Redesigning a minibinder against an Rrf2 family regulator

The binder covered a patch of helix and loop on an Rrf2 family transcriptional regulator from unclassified Chloroflexota. One helical stretch of the target offered a threonine, a lysine, an arginine and a tyrosine, while a nearby loop carrying leucine and proline ran into another helix rich in polar side chains.

The target sequence, possibly one domain of the protein, was: MQVTTKGRYAMLAVLDIGLHENAGPVSRKDIAARQQLPSDYVEQILVRLRRADIVTSTRGPHGGYRLARAASAISALDVLDAAEEQLEPATCVGDKAGSCSRSGSCASHLLWDELTTRVSEYLRSVTLAMLLERHRLLERGDRPVTFA

The starting minibinder, 67 residues long, was: SEIEELAKKNPKLRKILKMAEEYGYEPVIFYAEDEVKETKDPKEKEKLKKLYEYLKERQEEEQARNQ

Computed backbone of the complex, before any changes:
Amino acid sequence: MQVTTKGRYAMLAVLDIGLHENAGPVSRKDIAARQQLPSDYVEQILVRLRRADIVTSTRGPHGGYRLARAASAISALDVLDAAEEQLEPATCVGDKAGSCSRSGSCASHLLWDELTTRVSEYLRSVTLAMLLERHRLLERGDRPVTFA
Amino acid sequence: SEIEELAKKNPKLRKILKMAEEYGYEPVIFYAEDEVKETKDPKEKEKLKKLYEYLKERQEEEQARNQ
């Protein structure tokens, strides 16, 4: 399993949009400034997110980005897939395992297949709405999550 | 260095180096990787590959010092 920082930057961008879109479309420049990332790199990220139907863009002087779907309908897996993250723990797992002539007969390969599945299931279960809620709680300090 | 000399004559390489000075290596390495993939001119692609490898080497040196 490989978890790279590419997925983290994509998640930062999409969370920034989710946090600020109520005030209107969120500009690339504002995302870049808040996240302290190069503006051209944020553009690369936004292109990938738009192609995956995670964000939409509006043109014009008041344009920018919004979530393309409700935050509860966007999973962490969706964002990581759009960023082209590899979630496979070994090179002999998944469809690219076809280059490994022993992938079907190795017991350790079965272990890595199961881990990949469980990680994907977990990431699919985590929505942007859940992440936004946790982010807002962290901004308020140490208060526990309300029961309502 | 060779990369600094190339950047004197290449605005895109110069821009990427300045980005690395301001934002650090990690996000700029990812940016440069995609720029290599998207560049079709073989001569420009090779220059971008050299810059990409240079940035990775600098990142590794920085991480080694921080251990």

All structures were computer models, and every effect on binding was predicted by evaluating them, not measured.

The binder's second helix lay against target residues Gln36 to Asp40. Its third helix reached from the target's Thr5, Lys6, Arg8 and Tyr9 across Tyr41 to Gln44 and Arg48. Each mutant was built from, and compared with, the current lead, initially the starting design.

The first mutant had arginine in place of Glu35, which hydrogen-bonded to the target's Gln44. The substitution was predicted to be neutral and was not kept. Arginine also bonded to Gln44, while neighboring binder residues rearranged their contacts with it. A glutamine amide can both donate and accept hydrogen bonds, which may explain why either charge served.

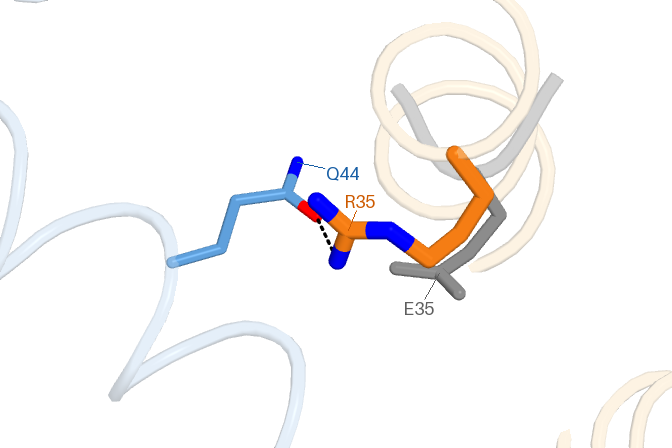
Arginine in place of binder Glu35 beside target Gln44, with the old side chain gray, the new one orange and target residues blue. Throughout, dashed lines are the polar contacts of just the one model drawn; the discussion ignores those that don't recur across predictions.

The next mutant combined phenylalanine in place of Tyr31 with glutamine in place of both Glu33 and Glu35. Tyr31 lay against the target's Asp40, Tyr41 and Gln44, with a backbone hydrogen bond to Gln44; Glu33 paired with target Lys6, and Glu35 bonded to Gln44. Predicted affinity fell. Phenylalanine preserved the packing but lost the hydrogen bond, and both glutamines only grazed their partners. Binder Asp34 picked up a salt bridge to Lys6, apparently too little compensation, though no single substitution could be blamed.

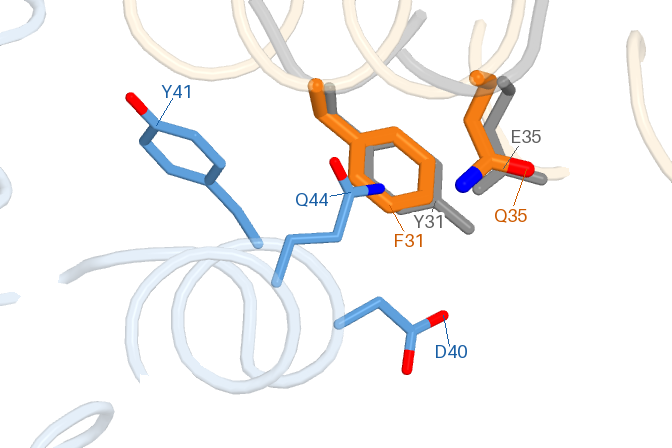
Phenylalanine in place of binder Tyr31 and glutamine in place of Glu35, with target Asp40, Tyr41 and Gln44.

Another mutant carried arginine in place of Lys15, glutamine in place of Glu35 and glutamate in place of Gln63. Lys15 formed a salt bridge with target Asp40, Glu35 bonded to target Gln44, and Gln63, in the fourth helix, had no lasting contact. The set was predicted to be deleterious. Arginine kept the salt bridge and Glu63 stayed clear, but Gln35 again hardly reached Gln44. Binder Tyr31 lost its bond to that residue as Asp34 gained one. Disturbed bonding around Gln44 was a plausible, unproven cause.

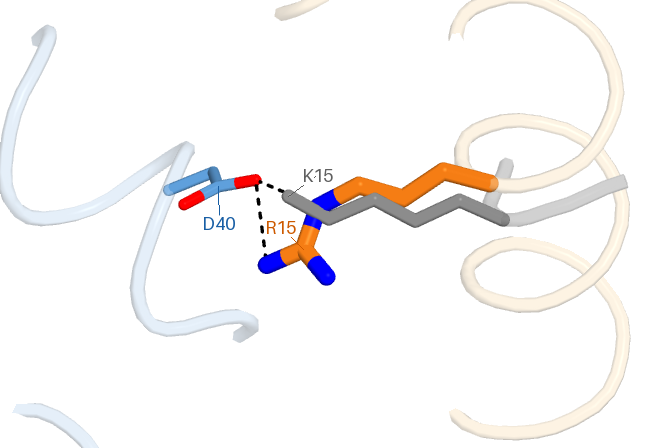
Arginine in place of binder Lys15, with target Asp40.

Asparagine was then tried in place of Glu26, which touched and hydrogen-bonded to the target's Thr5 and Tyr9 and formed a salt bridge with its Arg8. Predicted affinity dropped. Only the bond to Tyr9 survived, suggesting that a shorter, uncharged side chain could neither reach the threonine nor complement the arginine.

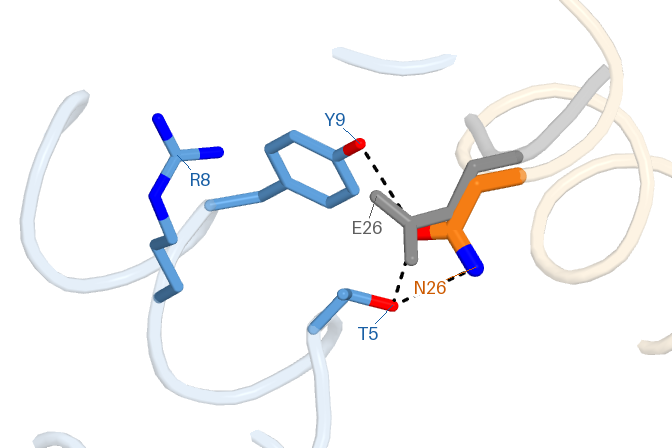
Asparagine in place of binder Glu26, with target Thr5, Arg8 and Tyr9.

Next came aspartate in place of Phe30, whose ring rested among the target's Thr5, Lys6, Tyr9 and Tyr41. This was predicted to be beneficial, and the mutant became the current lead. Aspartate gave up Tyr9 but still touched the others, adding a salt bridge to Lys6 and a hydrogen bond to Tyr41. Binder Asp34 also paired with Lys6, while Glu33 let go of it and Glu26 lost its packing against Tyr9. The site had looked suited to an aromatic ring, but its amine and hydroxyl groups probably preferred a carboxylate.

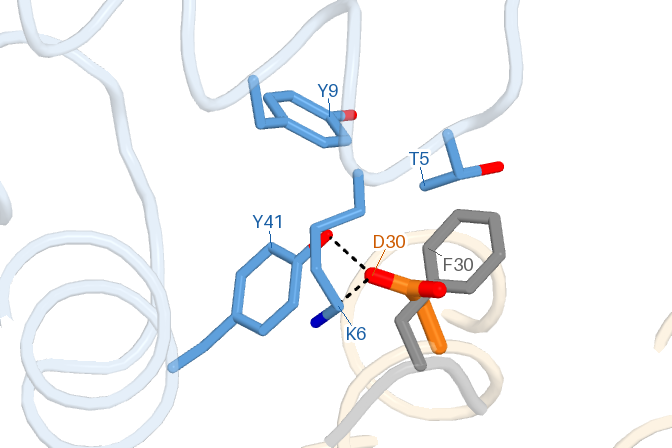
Aspartate in place of binder Phe30, with target Thr5, Lys6, Tyr9 and Tyr41.

The following mutant had aspartate in place of the binder's Glu44, a fourth-helix residue with no persistent target contact. Predicted affinity fell sharply, and the complex could not be modelled reliably. Contacts did not explain this. Aspartate is less favorable than glutamate within helices, so an effect on the binder's fold was one possibility.

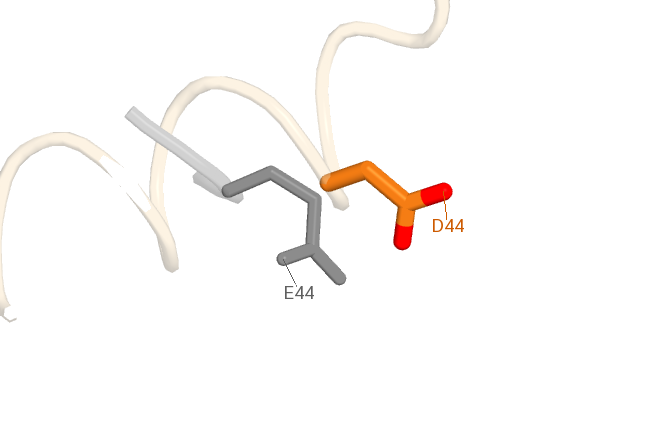
Aspartate in place of binder Glu44, with no target residue near enough to draw.

One mutant joined leucine in place of Tyr23 with glutamate in place of both Asp30 and Asp34. Tyr23 covered the target's Gln36, Leu37 and Pro38; Asp30 engaged its Thr5, Lys6 and Tyr41; Asp34 paired with its Lys6 and Arg48 and touched Gln44. The combination was predicted to be strongly deleterious, and no dependable binding mode emerged. The charges were unchanged, so longer acids or the missing ring may have spoiled the fit.

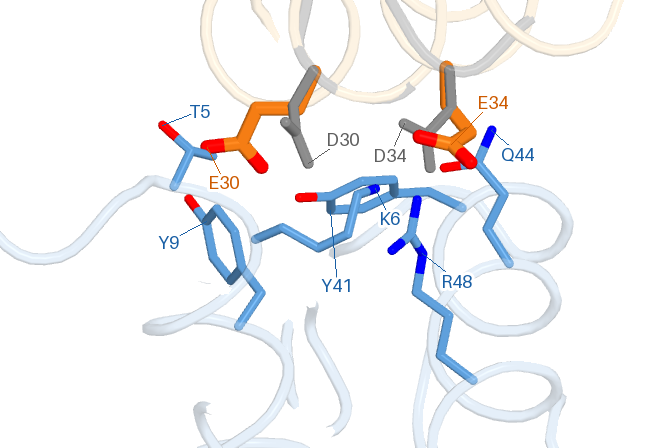
Glutamate in place of binder Asp30 and Asp34, overlaid on the earlier design's pose, with target Thr5, Lys6, Tyr9, Tyr41, Gln44 and Arg48.

Tryptophan in place of Asp34 came next, replacing the acid that bridged the target's Lys6 and Arg48. Predicted affinity was essentially unchanged, so the current lead stood. The indole spread over target Lys6, Tyr41, Gln44, Ile45, Arg48 and Ala83. Elsewhere, the binder drew closer to Thr5 but lost contacts with Gln36, Leu37 and Tyr9. Broader packing seemingly just offset the lost interactions.

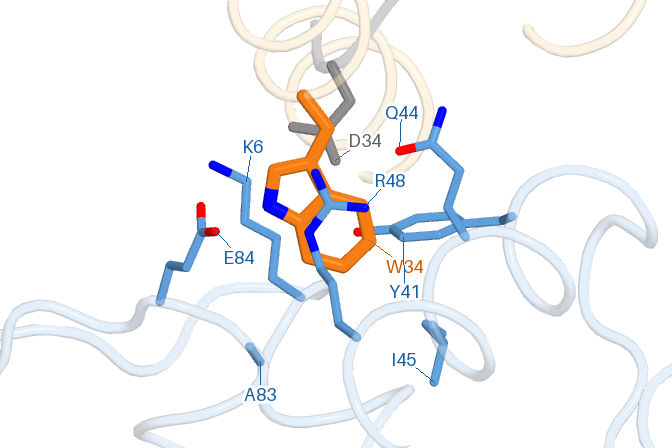
Tryptophan in place of binder Asp34, with target Lys6, Tyr41, Gln44, Ile45, Arg48, Ala83 and Glu84.

Leucine was then put in place of Met19, which leaned on the target's Pro38 from the second helix. Predicted affinity fell steeply, and the binder found no convincing placement. Leucine is similarly hydrophobic but branched, so the position may have depended on methionine's slender, flexible shape.

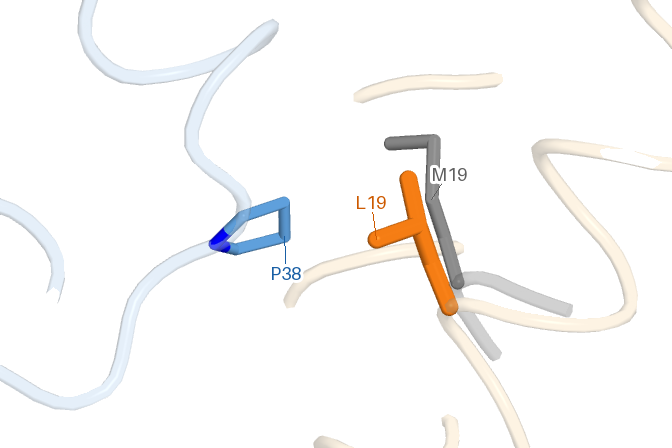
Leucine in place of binder Met19, with target Pro38.

A further mutant had histidine in place of Tyr23, alanine in place of Pro27 and asparagine in place of Asp30. Tyr23 covered the target's loop, Pro27 touched its Leu37 and Tyr41, and Asp30 bonded to its Lys6 and Tyr41. The mutant was predicted to be highly deleterious. Histidine lost Gln36, alanine touched only Tyr9, and asparagine bonded to Thr5 instead of Lys6 and Tyr41. Binder Glu26 and Tyr31 also lost hydrogen bonds. Smaller side chains and the missing charge could each have contributed.

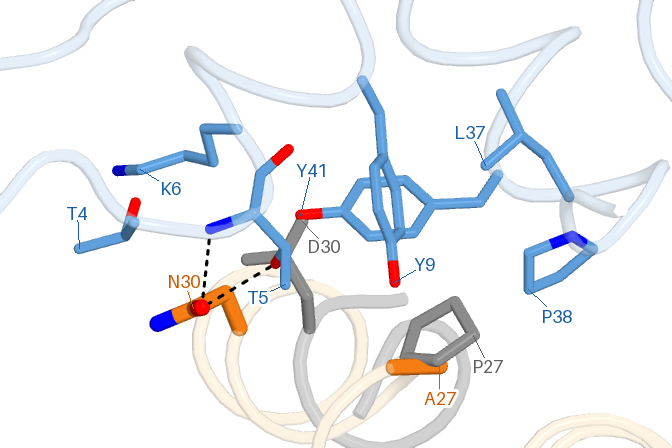
Asparagine in place of binder Asp30 and alanine in place of Pro27, with target Thr4, Thr5, Lys6, Tyr9, Leu37, Pro38 and Tyr41.

Isoleucine in place of Met19 changed the side chain resting on target Pro38. It was predicted to be severely deleterious, with no trustworthy model of the complex. Both branched replacements had thus fared poorly, supporting the inference that shape mattered here, whether against the proline or within the binder.

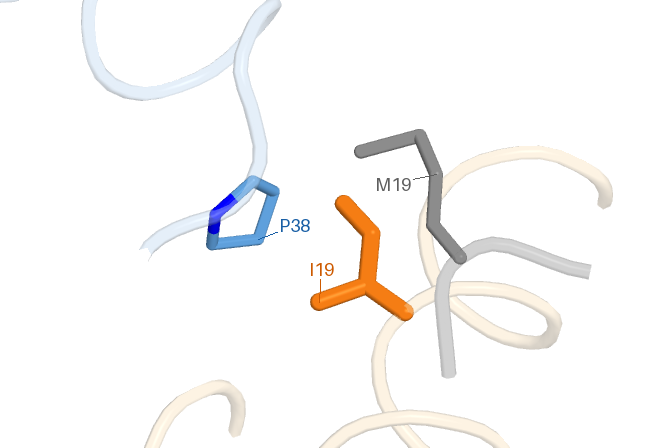
Isoleucine in place of binder Met19, with target Pro38.

Isoleucine was also tried in place of Pro27, which sat early in the third helix against the target's Leu37 and Tyr41. Predicted affinity rose, and this mutant became the current lead, carrying Asp30 forward. Isoleucine contacted target Tyr9, Pro38 and Tyr41, although the Leu37 contact and binder Glu26's bond to Tyr9 were lost. The larger aliphatic side chain probably filled the space between these rings better.

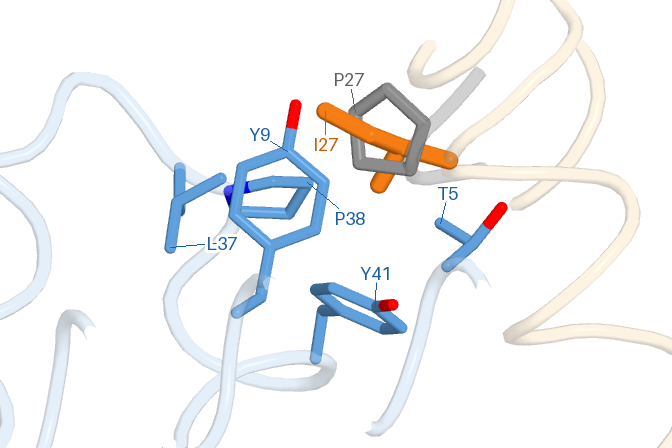
Isoleucine in place of binder Pro27, with target Thr5, Tyr9, Leu37, Pro38 and Tyr41.

The next mutant brought phenylalanine in place of Tyr23, valine in place of Ile29 and histidine in place of Asn66. Only Tyr23 had steady contacts, along the target's Gln36, Leu37 and Pro38. The set was predicted to be neutral and was left behind. Phenylalanine covered the same residues and the other two stayed off the target, suggesting that the tyrosine hydroxyl contributed little.

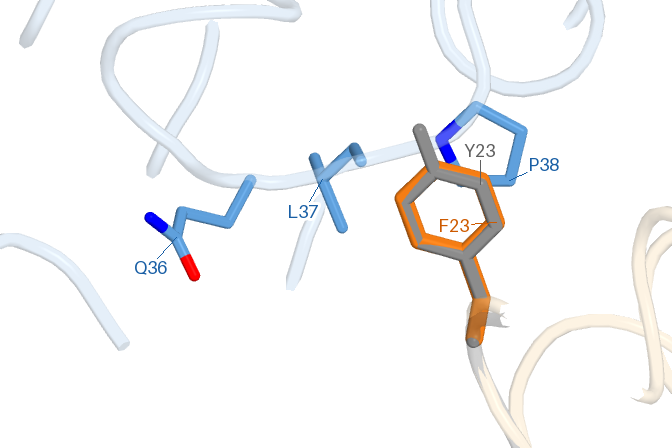
Phenylalanine in place of binder Tyr23, with target Gln36, Leu37 and Pro38.

Valine in place of Asp30 replaced the side chain that bonded to the target's Lys6 and Tyr41 and touched its Thr5. Predicted affinity fell heavily. Valine touched all three but formed neither salt bridge nor hydrogen bond. Binder Asp34 also lost its pairing with Lys6, and binder Lys37 now lay close to that like charge. As with the original phenylalanine, nonpolar contact appeared a poor substitute for the carboxylate.

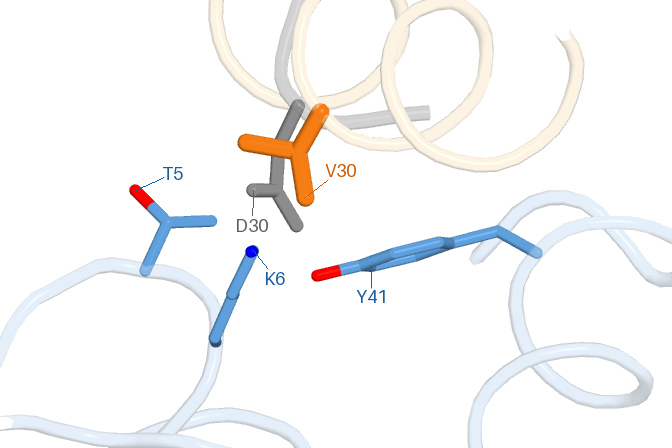
Valine in place of binder Asp30, with target Thr5, Lys6 and Tyr41.

Another mutant placed alanine in place of Val28, valine in place of Ala32 and glutamate in place of Lys37, all third-helix positions without steady target contacts in the current lead. Together they were predicted to be beneficial, making this the current lead. The new residues made no steady contacts either, though binder Lys15 now nestled against target Asp40. Lys37 had approached target Lys6 in some earlier models, so reversing its charge may have eased repulsion. Altered packing within the binder was also possible, and the effects could not be separated.

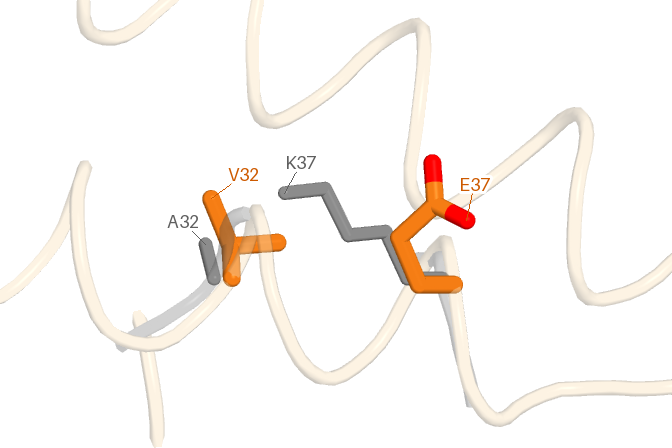
Glutamate in place of binder Lys37 and valine in place of Ala32, with no target residue near enough to draw.

Leucine in place of Glu26, lysine in place of Tyr31 and asparagine in place of Asp34 were then combined. Glu26 engaged the target's Thr5 and Arg8, Tyr31 its Asp40, Tyr41 and Gln44, and Asp34 its Lys6, Gln44 and Arg48. Predicted affinity plunged, and the binder's position became uncertain. Removing two acids and an aromatic ring while adding a positive charge probably suited this basic surface poorly.

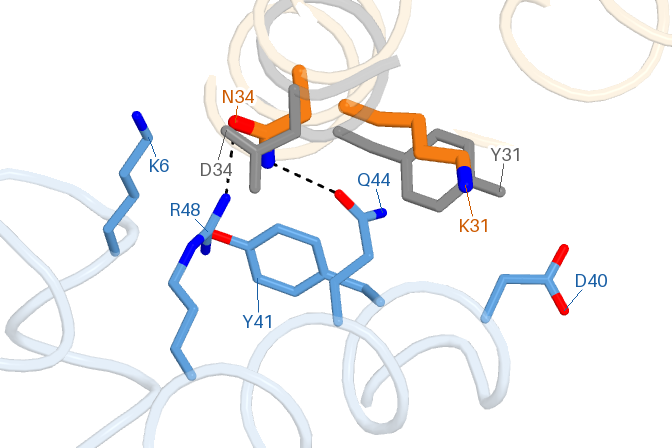
Lysine in place of binder Tyr31 and asparagine in place of Asp34, with target Lys6, Asp40, Tyr41, Gln44 and Arg48.

Threonine was tried in place of Asp34, the partner of target Lys6 and Arg48. This was predicted to be neutral and was not adopted. Threonine hydrogen-bonded to Lys6 and still touched Gln44, without salt bridges. Together with the tryptophan result, this suggested that charge was dispensable here when other contacts replaced it.

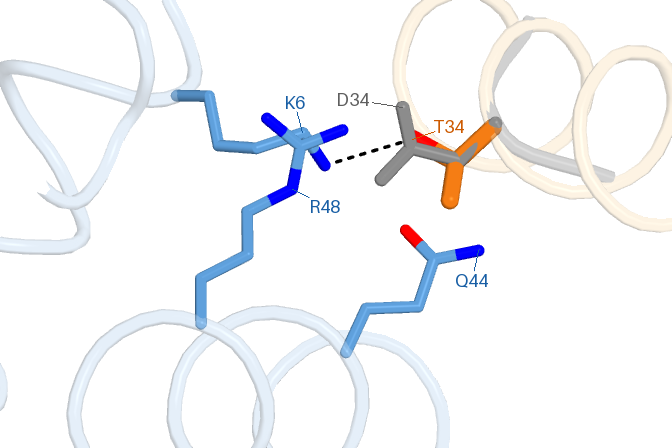
Threonine in place of binder Asp34, with target Lys6, Gln44 and Arg48.

The best design overall therefore carried Ile27, Ala28, Asp30, Val32 and Glu37. Its predicted affinity was far above the starting design's, and its interface was modelled with confidence.

Its sequence was: SEIEELAKKNPKLRKILKMAEEYGYEIAIDYVEDEVEETKDPKEKEKLKKLYEYLKERQEEEQARNQ

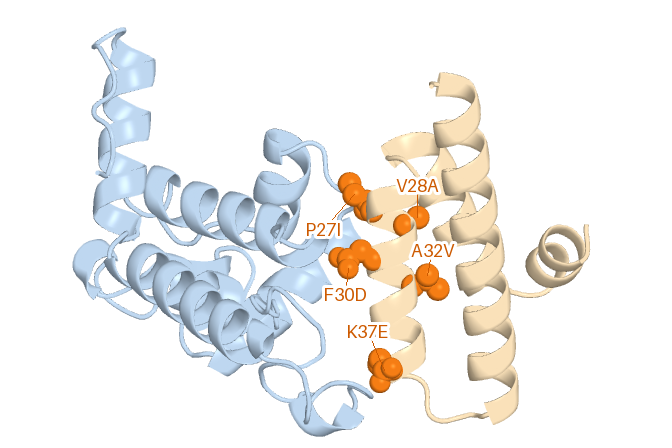
The final complex, with the target pale blue, the binder pale orange and side chains that differ from the start as orange spheres.

The predictions favored a binder that met this target's basic residues with well-placed acids: glutamate at position 26 for target Thr5 and Arg8, and aspartate at 30 for target Lys6 and Tyr41. On the nonpolar side they favored isoleucine at 27 among target Tyr9, Pro38 and Tyr41, methionine at 19 against Pro38, and tyrosine or phenylalanine at 23 over the loop. Binder Lys15 and Tyr31 held the region around target Asp40 and Gln44, though neither was varied alone. Positions 34 and 35 were more permissive, and Glu37 helped only as part of a group, as far as the models could show. The predictions argued against branched residues at 19, a nonpolar residue at 30 and a short, neutral one at 26, and against assuming that a conservative substitution away from the interface, such as aspartate at binder position 44, would be harmless.